Fitting a nanobody to an archaeal DUF11 domain-containing protein

The chemical problem at this site is a mixed surface, with greasy and charged side chains spread over beta strands and their adjoining loops. A binder has to cover nonpolar groups while compensating any polar ones it takes away from water. The target is a DUF11 domain-containing protein from a Euryarchaeota archaeon, and the binder is a 122-residue nanobody. All structures and binding effects here are computed estimates that only experiments could confirm.

Target sequence: MSFLEGIEKQEVPPPEPPRPTVKAPPGTFGLKVELKGADATTLTAGTSQDFEVLITNTGHEDDTIRVRVDLLYGTQETELPEWTVKVHGIEDKAWDVTFTKIYEKEIRLIAGGTRELTVAVTCPRGARFGDKVNVVVTGISSSDPDVQAKGNITAAARSAVVAVKTSIGHERTRRRTSGFSASSPPPRSAVTCSSRA

Starting nanobody: EVQLQASGGGLVQAGGSLRLSCAASGSNFYIYNWAWYRQSPGKERELVAKSSGGRIGYADSVKGRFTISNDAAKNTVDLQMNSLKPEDTAVYYCNALLSKTGDISDPVLNVWGQGTQVTVSS

Predicted starting complex, target first:
């Protein structure tokens, strides 16, 4: 069983050039990667949220920035469903990012210039409560590869199933009406709610 | 600072085998993803194998011949390369995504090892 079945050829930038023997003065090249607004969320299985990522050339010269997006699921879980990530704002077509396909894209930024990217994160239909992804957006200066910056987006799955009354209080209503309904106070007692994704 | 140290490259006859190894050293880090990349002269760097928590992927050109494995306790990743072909000649690089804390929501570092040359003669 292979996650790389059908890997397409990708346009991958050439290897980093040899480092120069004379380094440019501090501030010649610089980068910043920021989340505009939210950098974390909890998503119901099958739903999506957009995140706005700003990449800024903080240096004094124009630069070509290599943009890499990586999905981290943690080191121990072997059965996590794969989250879907799409990046908009580099080319006309959205960039589909998956664990098994590594693809860098380049953007050109004048000194002081900023590019806004939209990163759409979709929680998979099979996600279980508490499943997480960290989406790492890294910018790397082509002019000075030691100049890098990154932003992180953290998303966690929550159940689409609303809390239901416990089995102690024999009930037919529960998890069902919608993904966001609160438990009504039944005639009895605190009950434990369960969630399903 | 976390550093990656790759070893195991060398010259081998076609049909032979090599095992590459990469070890992470430093203080207080947790590795999320391991990867092996390679680059041949005149070609783009390409992913060869990737491992994260038991998710494993291989490029089609190496599937069935190469095996990636890692040892979380030692913070190492290996690439066993069997049935080597002249087309496998390249500089091989190990790569890790890691954090200093092990909390997946915390800042993540993207660390590269030095390349190690693999040459397969016909």

Residues are numbered sequentially along each chain, without an antibody numbering scheme. Each round tests a mutation against the parent, the best design so far. The first parent is the starting nanobody, which has no reliably predicted position on the target.

Round 1. Is predicted binding lost with p.Arg55Ser?

Prediction: Yes, binding declines. The mutation trades a long, positive CDR2 side chain for a small, neutral one. Neither version settles into a trustworthy pose, so no contact can account for the decline. Arg55 stays.

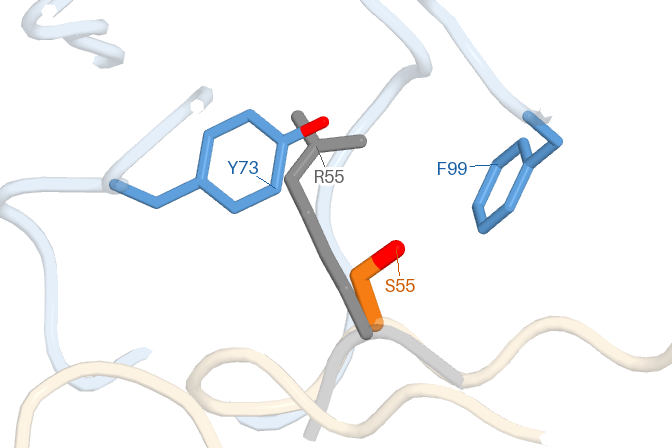
The p.Arg55Ser site, with the old binder laid onto the new pose, shows the old side chain in gray, the new one in orange and target Tyr73 and Phe99 in blue. Here and below, any dashes link polar atoms that lie close in one sampled model; the discussion ignores those that don't recur across predictions.

Round 2. Is p.Asn33Trp expected to be affinity-enhancing or affinity-reducing?

Prediction: Expected to be reducing. Tryptophan puts a broad aromatic ring in place of a small amide in CDR1, but the binder's placement remains uncertain and offers no structural explanation. The mutation is dropped.

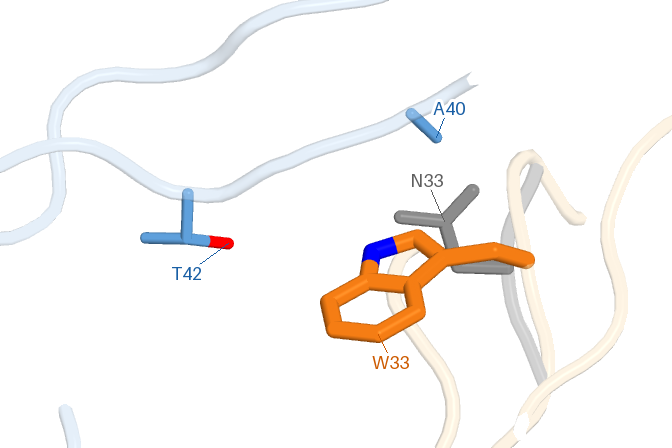
The p.Asn33Trp site is shown with target Ala40 and Thr42, the old binder laid onto the new pose.

Round 3. p.Ser52Gln: keep or toss, going by predicted binding?

Prediction: Keep; binding improves. With serine at this CDR2 position there was no dependable pose. Glutamine now rests against the target's Leu72 and Phe99 and hydrogen-bonds to the backbone of its Tyr73. The longer side chain plausibly does two jobs, covering nonpolar surface with its stem while its amide reaches the main chain. This design becomes the parent.

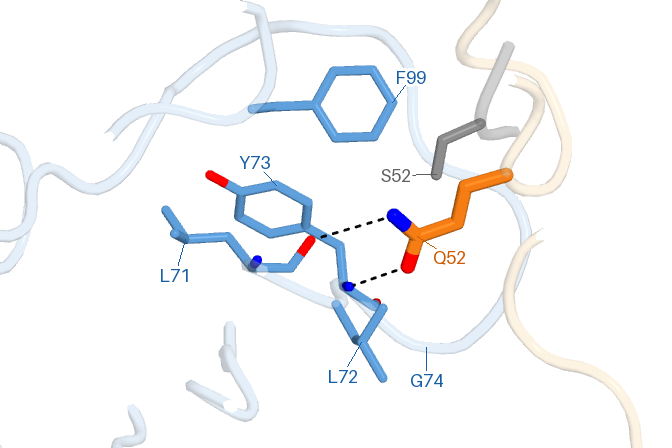
The p.Ser52Gln site is shown with target Leu71, Leu72, Tyr73, Gly74 and Phe99.

Round 4. Would you expect p.Asp106Tyr to loosen this binder's hold on the target?

Prediction: Yes, it loosens. Asp106 in the binder's CDR3 only grazes the target's Asn134, yet with tyrosine there the complex no longer has a credible pose. The bulky ring may disturb the loop, though the contacts cannot establish that. Aspartate is retained.

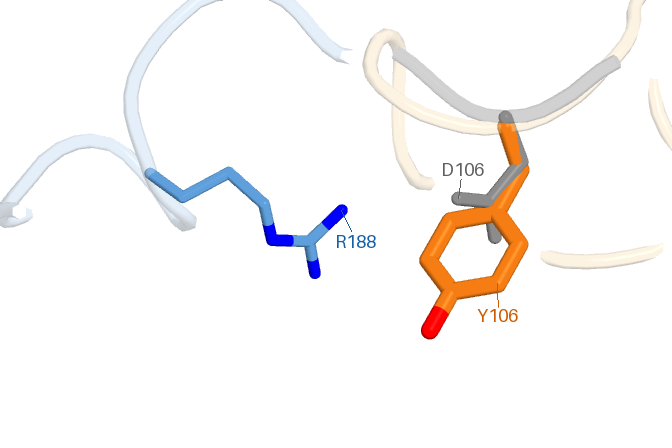
The p.Asp106Tyr site is shown with target Arg188.

Round 5. What happens to modelled binding when the binder carries p.Asn110Asp?

Prediction: Binding probably improves. Asn110 in CDR3 merely brushes the target's Gln148 and Lys150. With aspartate the pose shifts, and salt bridges form to the target's Arg68 and Lys150. The two side chains are nearly the same shape, so the likely advantage is a negative charge placed between two positive ones. The mutation joins Gln52 in the parent.

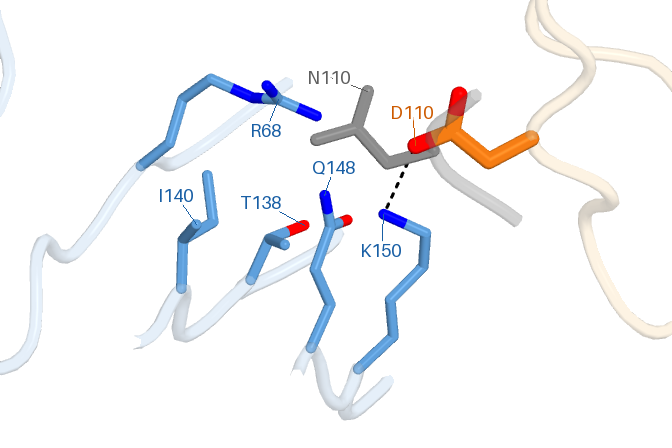
The p.Asn110Asp site is shown with target Arg68, Thr138, Ile140, Gln148 and Lys150.

Round 6. Is the predicted binding of p.Leu109Glu best classed as increased, decreased or unchanged?

Prediction: Increased. Leu109 in CDR3 has no consistent partner on the target, and glutamate makes only a glancing contact with the target's Lys150. Meanwhile, binder Arg55 leaves target Leu80, and binder Leu97 leaves target Leu72. These contacts do not readily explain a gain, although extra negative charge near the lysine may help. Glu109 is carried forward in the new parent.

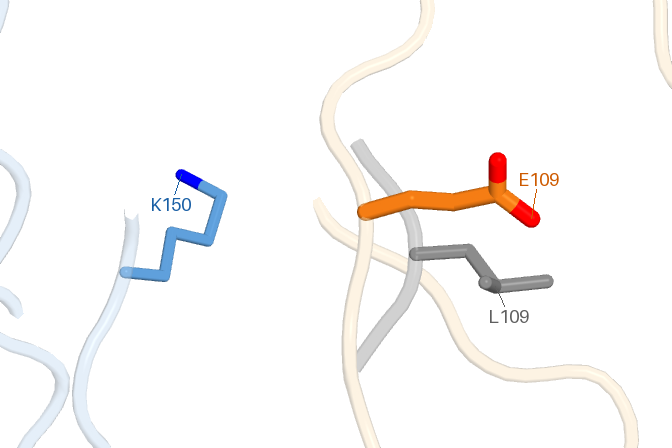
The p.Leu109Glu site is shown with target Lys150.

Round 7. Does p.Gly102Tyr cost the binder any predicted binding?

Prediction: Yes, binding declines. Neither residue at this CDR3 position stays in touch with the target, but the binder's Gln52 loses a hydrogen bond that it makes in the parent, to the backbone of target Leu71. Glycine allows backbone shapes that other residues resist, so the harm may travel through the loop. The parent keeps its glycine.

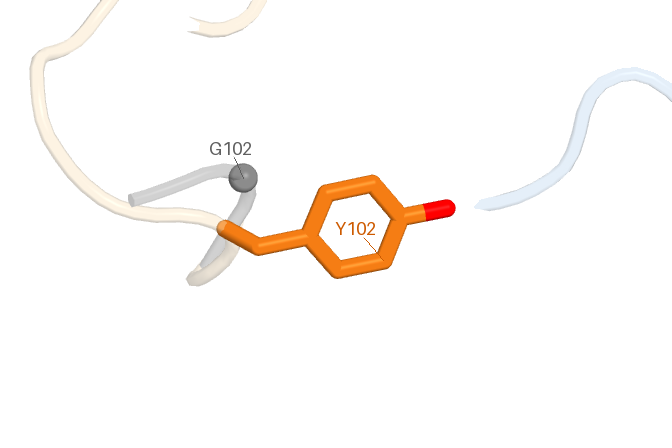
The p.Gly102Tyr site is shown, with no target residue near enough to draw.

Round 8. Should p.Asp106Gln be expected to enhance affinity or reduce it?

Prediction: Expected to do neither. Where aspartate skimmed the target's Asn134, Gln106 makes a backbone hydrogen bond to it. Binder Leu97 also regains target Leu72, and binder Asp110 packs against target Lys150, all without a net benefit. Taken with the earlier tyrosine, this suggests that the position accepts a flexible polar residue more readily than a large ring. The parent is unchanged.

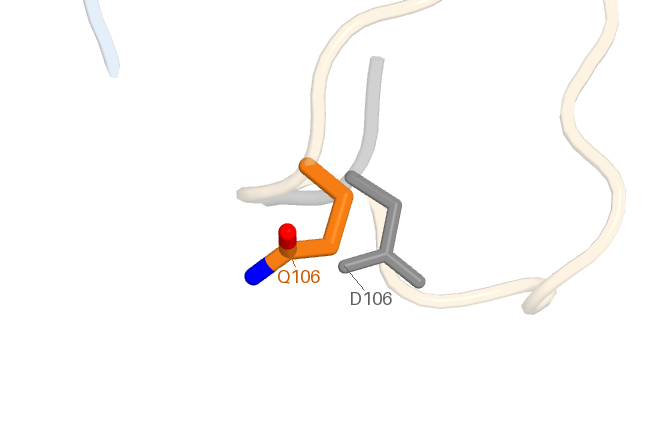
The p.Asp106Gln site is shown, with no target residue within drawing range.

Round 9. p.Gln52Leu: keep or toss, on modelled binding?

Prediction: Toss; binding worsens sharply. In the parent, Gln52 hydrogen-bonds to the backbone of the target's Leu71 and Tyr73 while lying against its Leu72, Tyr73 and Phe99. Leucine keeps only the packing on Leu72 and Phe99, and a new contact between binder Val108 and target Lys150 does not compensate. Serine is polar but short, and leucine is larger but has no polar tip, so this position appears to need both reach and hydrogen bonding.

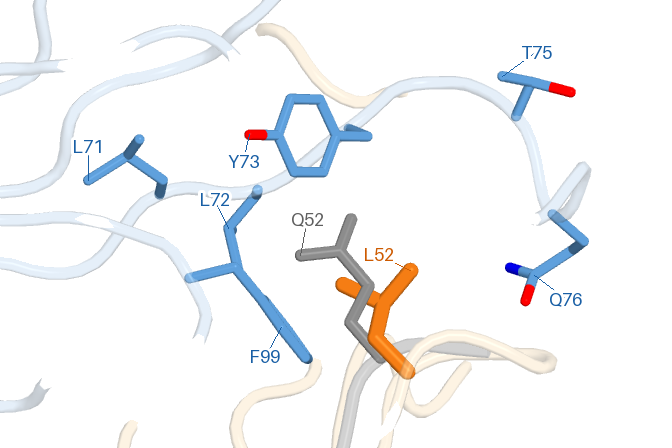
The p.Gln52Leu site is shown with target Leu71, Leu72, Tyr73, Thr75, Gln76 and Phe99.

Round 10. Would you expect p.Lys50Leu to weaken the binder's grip?

Prediction: Yes, it loosens a great deal. Lys50 in CDR2 lies against the target's Phe99, whereas leucine meets the target's Tyr103 in a shifted pose. Binder Ile104 picks up target Val133, but Gln52 also comes away from Phe99. Lysine's long, flexible chain seems to suit that ring in a way that branched leucine does not, and it stays.

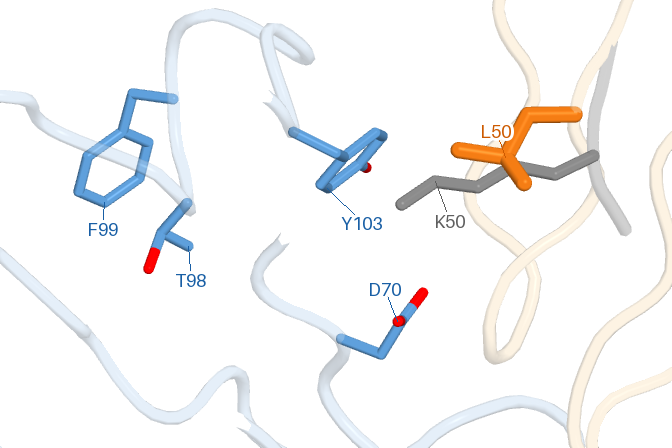
The p.Lys50Leu site is shown with target Asp70, Thr98, Phe99 and Tyr103.

Round 11. How does predicted binding respond when the binder carries p.Val108Glu?

Prediction: Binding probably deteriorates, and by a lot. Val108 in CDR3 nestles against the target's Leu72 and Val136. Glutamate keeps Leu72 and hydrogen-bonds to the target's Asn134, but gives up Val136. Elsewhere, binder Tyr32 loses Leu72, Gln52 loses its bond to the Leu71 backbone, and binder Leu97 swaps target Asp70 for Leu72. A charge on this greasy patch likely costs more than one hydrogen bond repays, even though glutamate was welcome next door at 109. Valine remains.

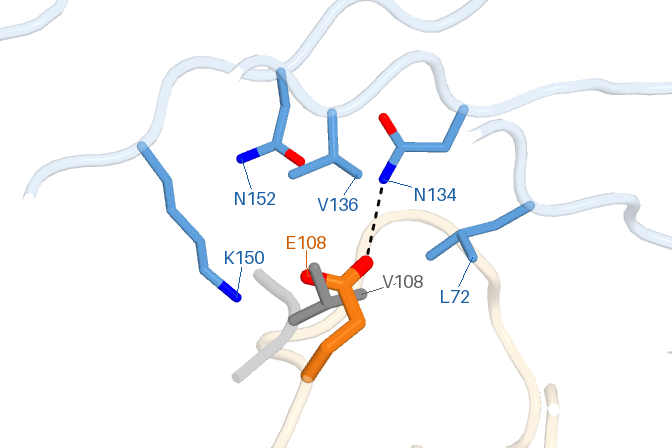
The p.Val108Glu site is shown with target Leu72, Asn134, Val136, Lys150 and Asn152.

Round 12. Does p.Lys50Trp leave predicted binding increased, decreased or unchanged?

Prediction: Decreased, though less severely than with leucine. Tryptophan preserves lysine's contact with the target's Phe99 and adds its Thr100. The pose moves, bringing binder Tyr32, Arg55 and Leu97 against target Gly74, Thr78 and Leu72, respectively, while Gln52 stops packing on Tyr73. Both replacements at 50 remove a positive charge and displace the binder, so charge, shape or both may matter more than added contact. Lys50 is kept.

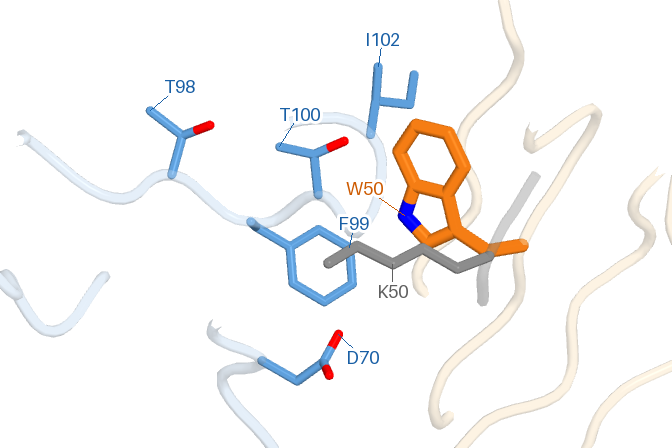
The p.Lys50Trp site is shown with target Asp70, Thr98, Phe99, Thr100 and Ile102.

Round 13. Is modelled binding lost with p.Asp110Leu?

Prediction: Yes, binding declines steeply. The salt bridges to the target's Arg68 and Lys150 disappear, and leucine makes only faint contact with its Arg68, Thr138, Ile140 and Gln148. The pose shifts and binder Leu97 regains target Leu72, to little avail. Aspartate has now outperformed both a polar and a nonpolar neutral residue, which points to its charge as the useful feature. It stays in the parent.

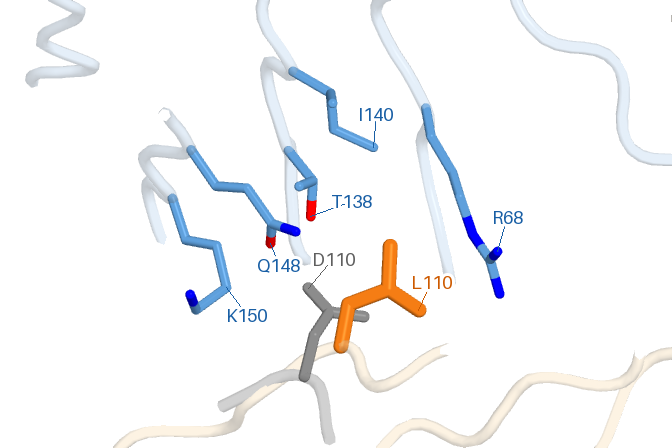
The p.Asp110Leu site is shown with target Arg68, Thr138, Ile140, Gln148 and Lys150.

Round 14. Is p.Ser51Val expected to raise affinity or lower it?

Prediction: Expected to do neither. Serine and valine at this CDR2 position both sit at the fringe of the target's Phe99, and binder Ile104 loses target Gly74 at no evident cost. Although flanked by two sensitive residues, this side chain seems to contribute little. The mutation is not adopted.

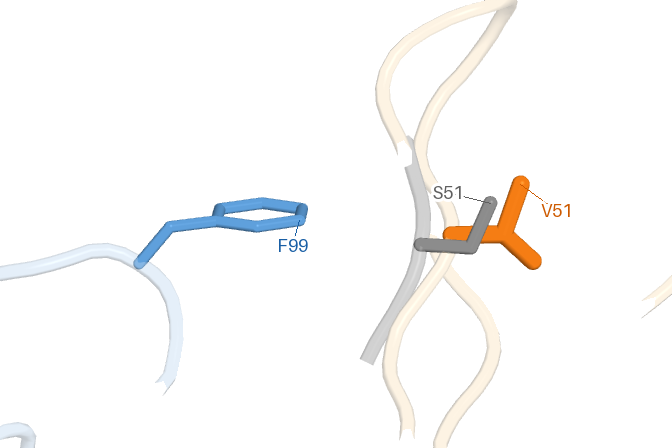
The p.Ser51Val site is shown with target Phe99.

Round 15. p.Arg55Ser, now on the current parent: keep or toss, as far as predicted binding goes?

Prediction: Toss; binding worsens. Arg55 stretches across the target's Tyr73 and Phe99, while serine reaches only Phe99. The pose shifts, and Gln52 stops packing on Tyr73 as well. The result echoes round 1, this time with a plausible reason: arginine's long chain and flat, charged tip suit aromatic rings.

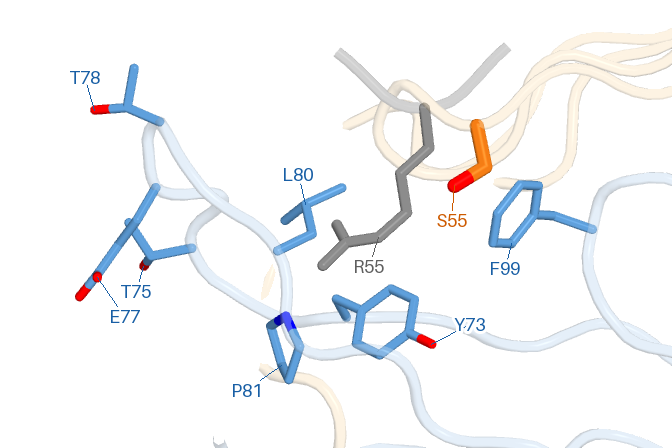
The p.Arg55Ser site is shown with target Tyr73, Thr75, Glu77, Thr78, Leu80, Pro81 and Phe99.

Round 16. Would you expect a looser hold on the target with p.Tyr58Gln?

Prediction: No, the hold is about the same. Either residue at this CDR2 position makes only light contact with the target's Thr100 and Ile102. In a shifted pose, binder Leu97 gains target Leu72 and Gln52 loses its packing on Tyr73. The ring at 58 appears dispensable, but replacing it brings no advantage, so the parent stands.

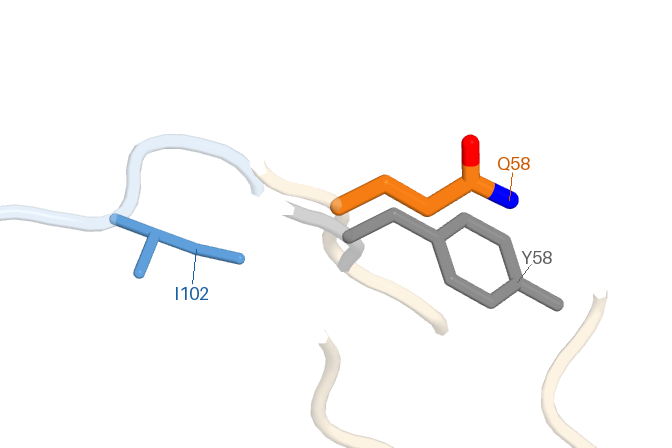
The p.Tyr58Gln site is shown with target Ile102.

The best design overall is p.Ser52Gln + p.Leu109Glu + p.Asn110Asp. Its predicted binding is far better than that of the starting nanobody, although the modelled interface is only moderately certain.

Final nanobody: EVQLQASGGGLVQAGGSLRLSCAASGSNFYIYNWAWYRQSPGKERELVAKSQGGRIGYADSVKGRFTISNDAAKNTVDLQMNSLKPEDTAVYYCNALLSKTGDISDPVEDVWGQGTQVTVSS

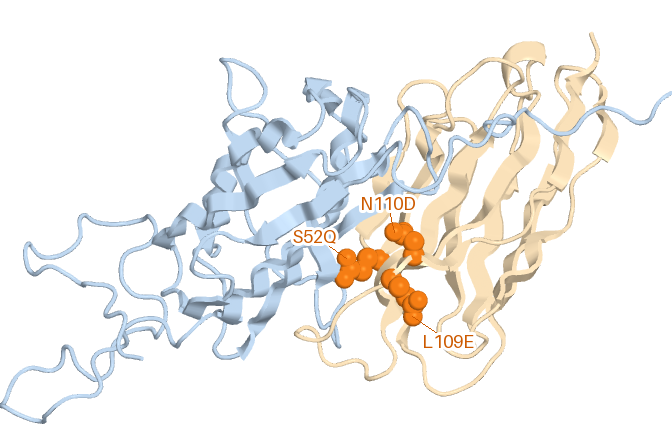
The whole final complex is shown with the target in pale blue, the binder in pale orange and the side chains that differ from the start as orange spheres.

What does this target want from a binder? Around its Leu72, Tyr73 and Phe99, the predictions favor long side chains with polar ends: Gln52 to bond with the target backbone, and Lys50 and Arg55 to lie against the aromatic surface. From CDR3 they favor a compact nonpolar residue at 108 for the target's Leu72 and Val136, aspartate at 110 for its Arg68 and Lys150, and glutamate over leucine at nearby 109.

Other modelled contacts go untested by mutation. Binder Ile104 spans target Leu72, Tyr73, Gly74, Lys132 and Asn134, while Tyr32 meets target Leu72 and Leu97 meets target Asp70. From the framework, Tyr37 hydrogen-bonds to target Arg68, Arg45 makes a backbone hydrogen bond with target Arg66, Leu47 rests on target Ile102, and Asp60 pairs with target Lys101. Binder Glu44 sits near the like-charged target Glu106, a possible weak spot.

The predictions argue against hydrophobic replacements at binder positions 50, 52 and 110, a negative charge at 108, shortening Arg55, and tyrosine at 102 or 106. Positions 51 and 58 look more forgiving. Above all, they favor matching each side chain to the chemistry it faces over simply adding contacts.